# Designing a minibinder for a META domain-containing protein

The target is a META domain-containing protein from Fibrisoma montanum.

Target sequence: MAMKLNLYIVMKTLFVPVRSRSRLINRLAYSLTALLVAGMLWACNKNDTVAPSSVDTVALKNMRASFNALEGEWLLTNFRRTPLTPDLQNKATLILTKKAEDALQIGGRSFVNWYGGSFRLDETKGLVVSTEPIISTLMAGTPEQMDAESRHVNGLEQITYFELTADNQLNLYLGDRNDPATEVIICTKK

Starting binder sequence: MKEIKVREYGNVIAVEVDGKPVMIVRKTKLGIYEIFVFTDDGVDFYEKPADEPLDILDYLKDFLK

The two are predicted to dock like this:
């Protein structure tokens, strides 16, 4: 019979079934966005008979196809330059959900904290965190966990290139992909 | 009996149920509430205009049962 409700801050809203609306909006926005993007790409080709545009167009098409394949749940397996200890490998998650044609909702559990944000596809930079930074909860962990989490979450904001391999490995490059010193977040499909 | 703790810092509201983080709300610079709900299955995401009232309890029903 003891009922205890500890509320520090409550915001009130009109009743809105937000979870269902969010998913419906994503489906409708995806469909409308696809139609508009296809029209725009078709309309732009008149001046693209000048040589370098065809190479850029092929690269963008391949990147977009890879972007469309990112949806799903990934495990952070390792970092290329600063490896995780074995007990931290494959513990953090990266969950990618299609939000729109050029946008993914991101989230998951890092090593200690939950986090959320979104990526967008940028035709020059590849995968870029949206205008708002990634946000996380504020629990404390061991120094090793906090260091790994900082590298993971800050690394997600520094992506300049992504690569989806044939073996369902996702490589997130945190700098020039041709530089062997560039850090890479290595993810494996769950 | 479930214990809800709500903490606000800056443009962010963090919500815990029985000590477990379940939700973050962020008001973006574009005037949108971004709502992240952390479930056993993943992360649910919602958006709504920040000029509308927001009741966090609407998103917590599954955690309070």
């Amino acid at each position: 019979m003891a009922m205890k409700l500890n509320l520090y801050i409550v915001m009130k809203t009109l009743f809105v079934p937000v979870r269902s609306r969010s998913r419906l909006i994503n489906r409708l926005a995806y469909s409308l966005t696809a139609l508009l993007v296809a029209g725009m790409l078709w309309a732009c080709n008149k001046n693209d008979t000048v040589a370098p545009s065809s190479v850029d167009t092929v690269a963008l098409k391949n990147m977009r196809a890879s972007f469309n394949a990112l949806e799903g749940e990934w495990l952070l397996t390792n970092f290329r330059r600063t490896p995780l200890t074995p007990d931290l490998q494959n513990k953090a998650t990266l969950i990618l959900t299609k939000k729109a044609e050029d946008a993914l909702q991101i989230g998951g559990r890092s090593f200690v904290n939950w986090y959320g944000g979104s990526f967008r596809l940028d035709e020059t930079k590849g995968l870029v965190v949206s205008t708002e930074p990634i946000i996380s909860t504020l629990m404390a962990g061991t120094p090793e966990q906090m260091d790994a989490e900082s590298r993971h979450v800050n690394g997600l904001e520094q992506i300049t290139y992504f690569e989806l391999t044939a073996d369902n490995q996702l490589n997130l490059y945190l700098g020039d992909r041709n530089d062997p010193a560039t850090e890479v977040i290595i993810c494996t499909k769950k | 009996m479930k214990e809800i703790k709500v903490r606000e810092y800056g443009n962010v509201i963090a919500v815990e149920v029985d000590g477990k983080p379940v939700m973050i709300v962020r008001k973006t610079k574009l005037g949108i509430y971004e709502i992240f709900v952390f479930t056993d299955d993943g992360v649910d995401f919602y958006e709504k205009p920040a000029d509308e009232p927001l009741d966090i309890l609407d998103y917590l029903k599954d955690f309070l049962k």

All structures and binding effects described here are computed predictions, not experimental measurements.

## The binder's central strands and their neighbours

What does Ile24→Leu do in the binder's third strand? The modelled interaction gets stronger, and this becomes the best design so far. Leucine keeps isoleucine's contacts with the target's Ile135, Ser136 and Thr137 and adds Tyr115, perhaps because it branches farther from the backbone. As the pose shifts, binder Tyr9 gains a hydrogen bond to the backbone of target Ser136, binder Glu34 forms a salt bridge with target Lys99, and binder Phe36 meets target Gln105.

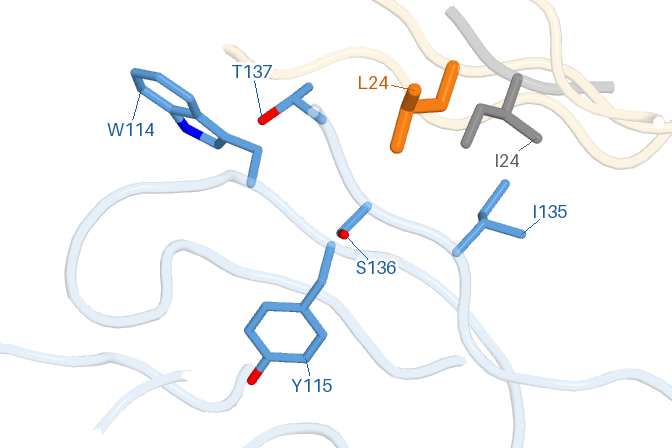
Ile24→Leu beside Trp114, Tyr115, Ile135, Ser136 and Thr137, with the old side chain gray, the new one orange and target residues blue. Each close-up shows one of several predicted models, with close polar atoms joined by dashes; the discussion ignores those that don't recur across predictions.

With Leu24 in place, how does Tyr46→Phe fare in the fifth strand? Predicted binding is about the same, so tyrosine stays. Neither ring touches the target consistently, which suggests that the hydroxyl has no job at the interface.

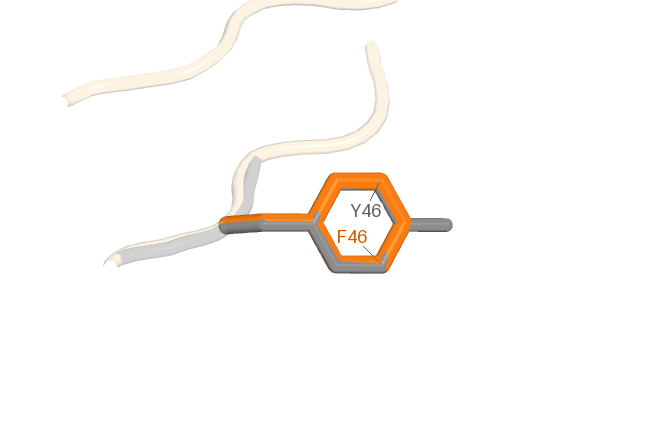
Tyr46→Phe, with no target residue close enough to draw.

What happens when Glu34→Ser, in the fourth strand, comes with Tyr59→Ile in the helix? The design is far less likely to bind, by the model, and both mutations are dropped. The short, neutral serine loses glutamate's salt bridge to target Lys99 and finds no lasting partner. Position 59 has no regular target contact either way, though it could support the binder's fold. Either mutation might be responsible.

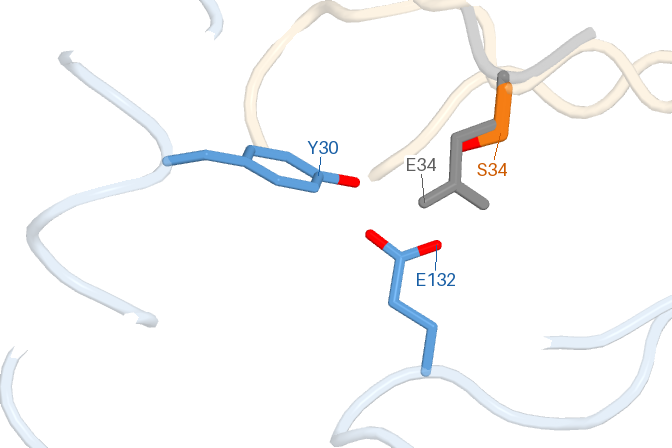
Glu34→Ser, with target Tyr30 and Glu132.

How about Pro21→Val together with Thr28→Ser, both in the third strand? The modelled interaction gets much weaker, and the pair is discarded. Proline rests against the target's Trp114, Thr137 and Met139, whereas valine retains only Trp114. Serine still meets target Glu132, as threonine does.

Binder Leu24 also loses target Ser136 and Thr137, and binder Tyr9 loses its hydrogen bond. New contacts from binder Tyr9 and Lys20 apparently do not compensate. Proline's rigid ring may help seat this strand, but its effect cannot be separated from that of the second mutation.

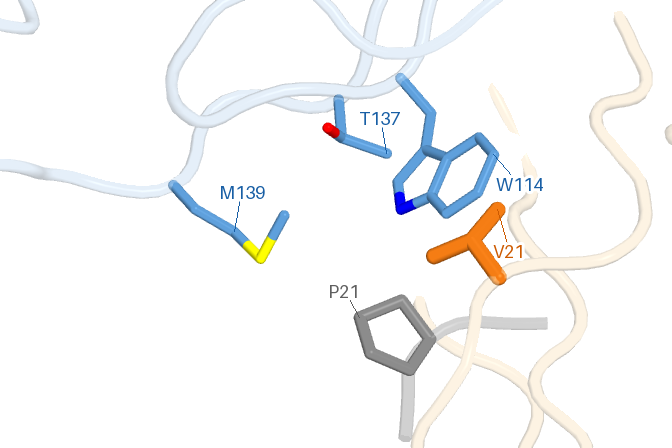
Pro21→Val, with target Trp114, Thr137 and Met139.

And Arg26→Trp, in the same strand? By the model, binding becomes much less likely, so arginine stays. It lies against the target's Glu132 and Ile135 and hydrogen-bonds to the backbone of Pro133. With tryptophan, the binder cannot be placed reliably, so the new contacts are unknown. The large, rigid double ring may be too bulky here.

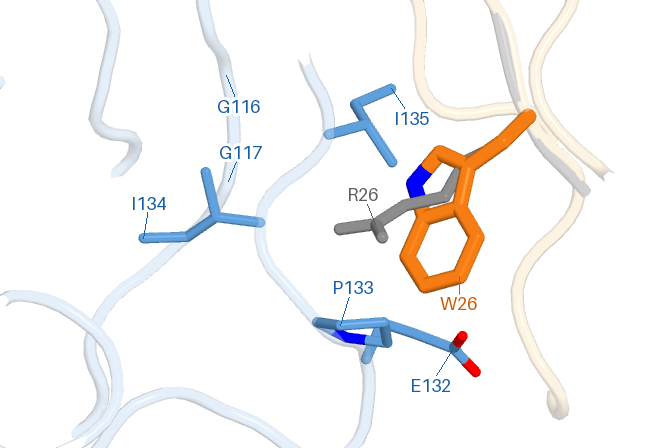
Arg26→Trp laid onto the earlier pose, with target Gly116, Gly117 and Glu132 through Ile135.

## The binder's helix, loop and outer strands

Does Asp58→Glu in the helix make a difference? The modelled interaction is essentially unchanged, and the mutation is left out. It lengthens the side chain while keeping the charge, and neither version makes lasting contact with the target.

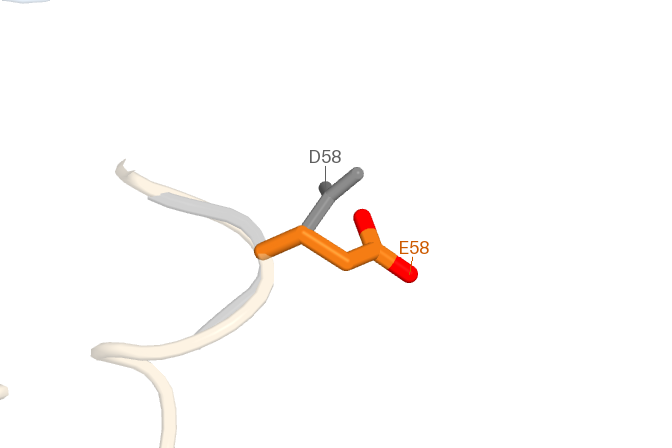
Asp58→Glu, with no target residue within drawing range.

What follows from Leu54→Trp, in a binder loop? The modelled interaction weakens, so leucine is retained. Leucine has no regular target partner, while tryptophan meets the target's Phe15, as binder Tyr33 now does too. Meanwhile the pose shifts and the salt bridge from binder Glu34 to target Lys99 disappears. The new aromatic contacts may come at the expense of the fit elsewhere.

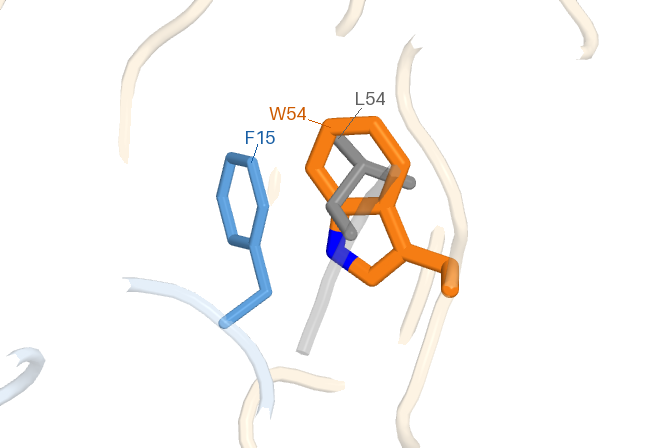
Leu54→Trp, with target Phe15.

How does the fifth strand respond to Val43→Ile? The design is about as likely to bind, by the model, and valine stays. Both residues sit against the target's Gly107, and isoleucine's extra carbon also reaches Ile95. The site seems to accept either branched hydrophobic side chain without rewarding the added contact.

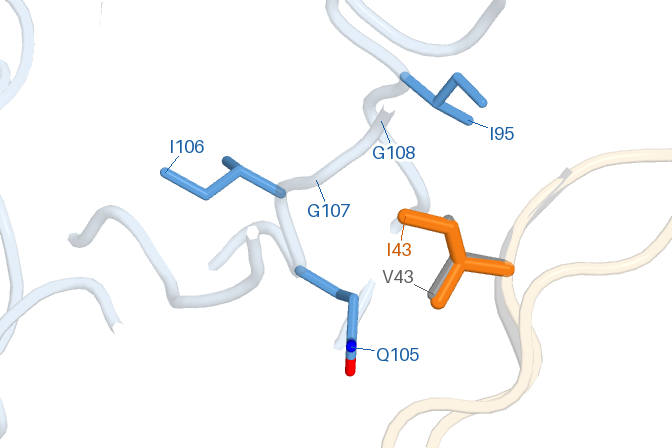
Val43→Ile, with target Ile95 and Gln105 through Gly108.

What about Leu57→Glu in the helix? The modelled interaction strengthens, and Glu57 joins Leu24 in the best design so far. Neither leucine nor glutamate touches the target consistently, so direct contacts do not explain the gain. The pose shifts, and a charged side chain may suit this part of the helix better, but that is conjecture.

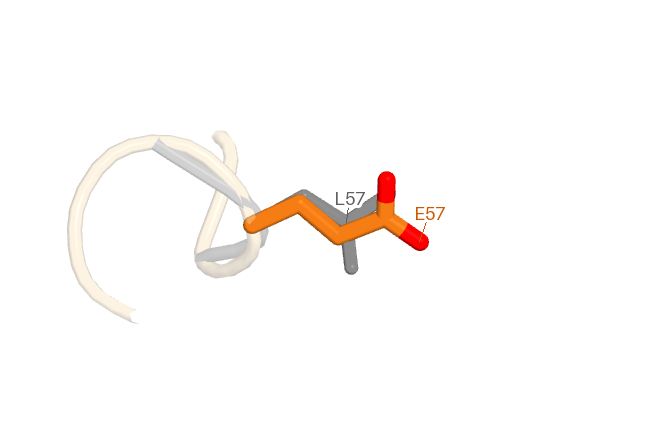
Leu57→Glu, with no target residue near enough to show.

Does Arg7→Met in the first strand matter? Predicted binding hardly moves, and arginine is kept. The binder takes a different pose, but neither the charged nor the hydrophobic side chain has a stable partner on the target.

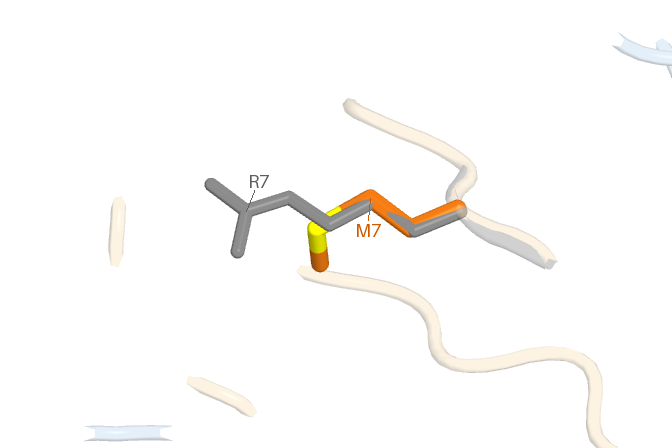
Arg7→Met, with no target residue close enough to appear.

## Across the binder's sheet

What does Glu34→Gln do in the fourth strand? The modelled interaction holds about level, and glutamate stays. Glutamine gives up the salt bridge and only brushes the target's Lys99, Gln105 and Ser118. The charge pair therefore seems dispensable in this design, and its loss alone is unlikely to explain the earlier setbacks. The serine design may have suffered from its shorter side chain or from Tyr59→Ile.

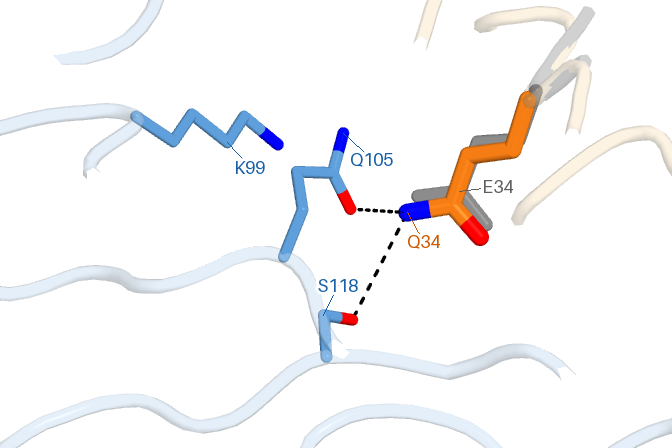
Glu34→Gln, with target Lys99, Gln105 and Ser118.

Back in the third strand, how does Arg26→His fare? By the model, binding is about as likely as before, so the mutation is not adopted. Histidine lies against the target's Glu132, Pro133 and Ile135 but lacks arginine's hydrogen bond to the Pro133 backbone. Neither that bond nor a full positive charge appears essential, and a small ring fits where tryptophan apparently does not.

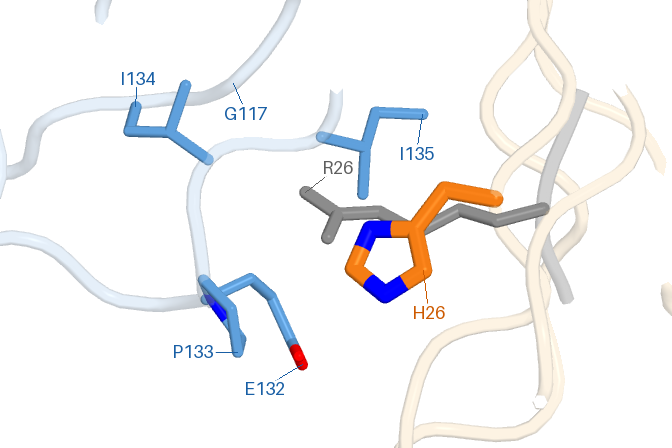
Arg26→His, with target Gly117 and Glu132 through Ile135.

What comes of Phe36→Ile in the fourth strand? Predicted binding shows no real change, and phenylalanine remains. Its ring covers the target's Gly116, Gly117 and Ile135, while isoleucine, in a different pose, keeps Gly116 and Ile135. Glycines leave the backbone exposed, and either hydrophobic side chain seems able to rest on it.

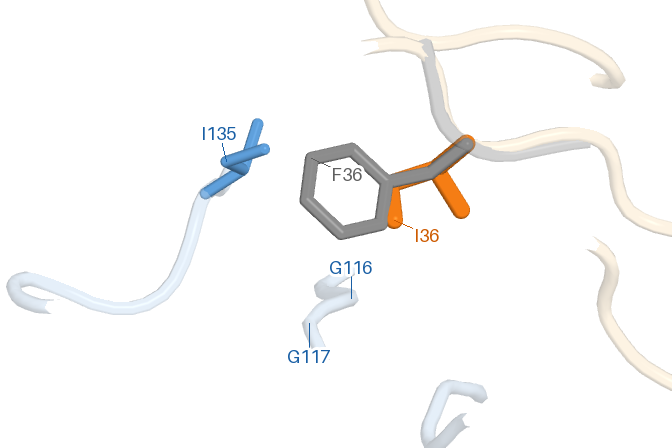
Phe36→Ile, with target Gly116, Gly117 and Ile135.

What if Glu16→Leu, in the second strand, is paired with Phe45→Leu in the fifth? The modelled interaction becomes far weaker, and neither is carried forward. Position 16 has no consistent target contact before or after. Leu45 still meets target Gln105, as phenylalanine does, but the pose shifts and binder Glu34 loses its salt bridge to target Lys99. The smaller side chain at 45 or the lost charge at 16 could be the cause, and the contacts do not settle which.

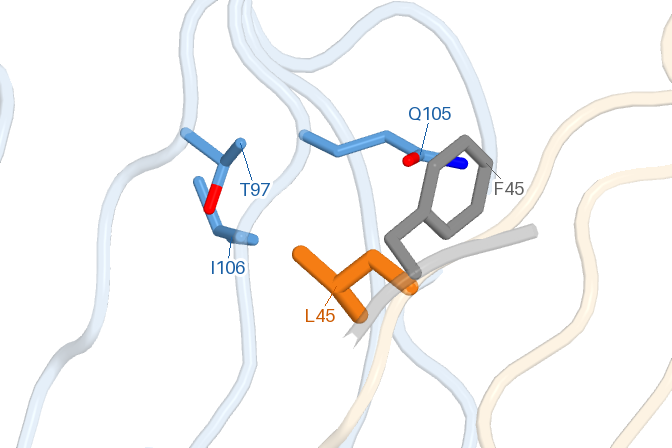
Phe45→Leu, with target Thr97, Gln105 and Ile106.

Does reversing a charge with Lys5→Glu in the first strand have an effect? The design is neither clearly more nor less likely to bind, by the model, so lysine stays. Neither side chain holds a contact with the target, which probably explains the indifference to charge.

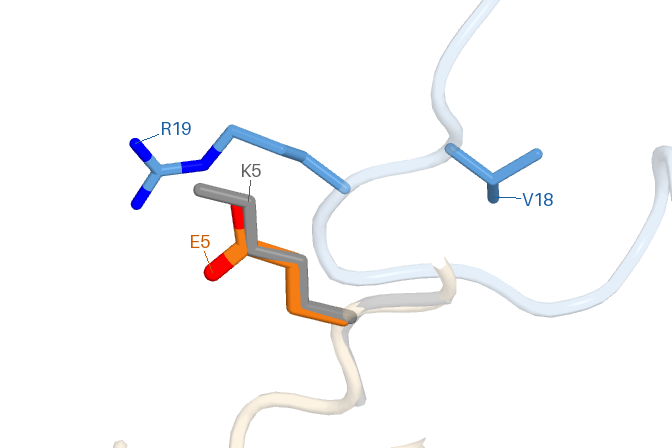
Lys5→Glu, with target Val18 and Arg19.

## Along the target's loop from Thr131 to Met139

What does Ala14→His do in the second strand? It makes binding more likely, by the model, and His14 enters the best design so far. Alanine makes no lasting target contact, whereas histidine reaches the target's Thr137 and Leu138. Its ring plausibly fills space that a methyl group leaves empty, extending contact along a loop the binder already holds.

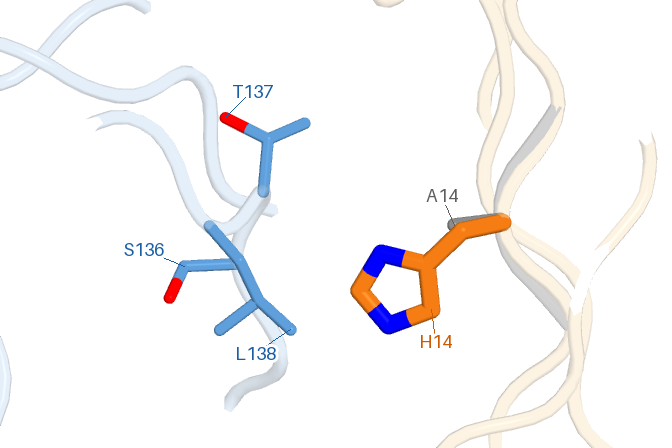
Ala14→His, with target Ser136, Thr137 and Leu138.

How does Arg26→Gln in the third strand fare alongside Leu60→Ile in the helix? The modelled interaction gets stronger, and both are kept. Glutamine preserves arginine's contacts with the target's Glu132 and Ile135, and its amide can likewise donate a hydrogen bond to the Pro133 backbone. Position 60 has no regular target contact in either form.

In the shifted pose, binder Lys29 gains a salt bridge with target Glu132, binder Leu30 meets target Thr131, and binder Phe45 trades target Lys99 for Thr97. Removing arginine's charge may free Glu132 to pair with the lysine, but neither mutation can be credited alone.

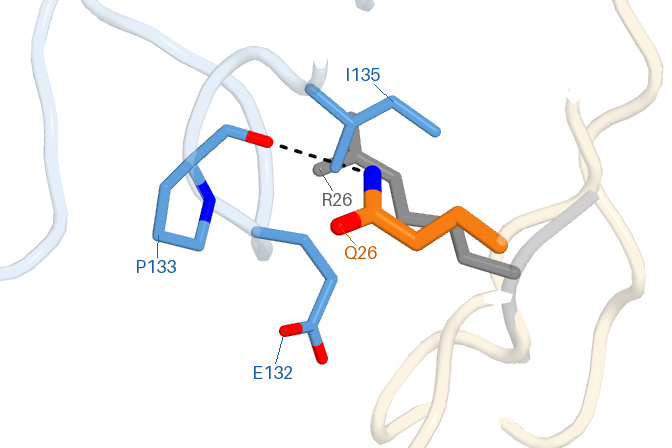
Arg26→Gln, with target Glu132, Pro133 and Ile135.

## The whole interface

The best design overall carries Ala14→His, Ile24→Leu, Arg26→Gln, Leu57→Glu and Leu60→Ile. It is far more likely to bind than the starting design, by the model, and its interface is predicted with confidence.

Final binder sequence: MKEIKVREYGNVIHVEVDGKPVMLVQKTKLGIYEIFVFTDDGVDFYEKPADEPLDIEDYIKDFLK

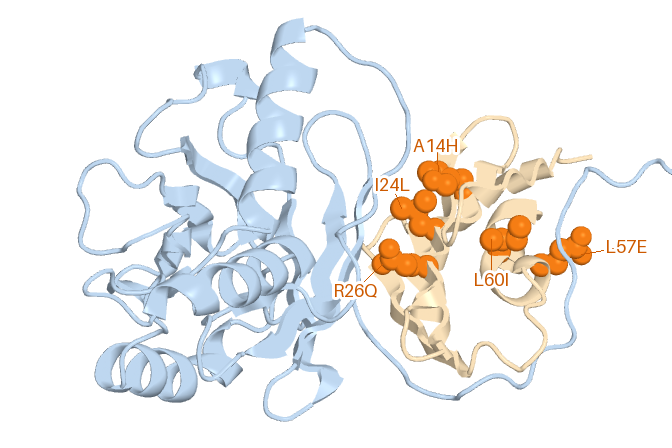
The final complex, with the target pale blue, the binder pale orange and side chains that differ from the start shown as orange spheres.

What does this target want from a binder? The predictions favor close coverage of its loop from Thr131 to Met139. On the binder, that means leucine over isoleucine at 24, against target Ile135 through Thr137, and histidine over alanine at 14, against target Leu138. Binder Tyr9, Val12 and Pro21 add nonpolar contact. Near target Glu132, binder position 26 accepts glutamine, arginine or histidine, all polar, while binder Lys29 supplies a complementary charge.

Over the target's strands, the predictions favor keeping hydrophobic binder residues: Phe38 at Trp114, phenylalanine or isoleucine at 36 over Gly116, valine or isoleucine at 43 over Gly107, and Phe45 at Gln105. Binder Glu34 and Glu47 pair with target Lys99, although glutamine serves about as well at 34. Away from the contacts, glutamate is favored over leucine at binder position 57.

The predictions argue against tryptophan at binder positions 26 and 54. They also disfavor Glu34→Ser with Tyr59→Ile, Pro21→Val with Thr28→Ser, and Glu16→Leu with Phe45→Leu, though only as pairs. An added contact appears most useful when the rest of the interface stays seated.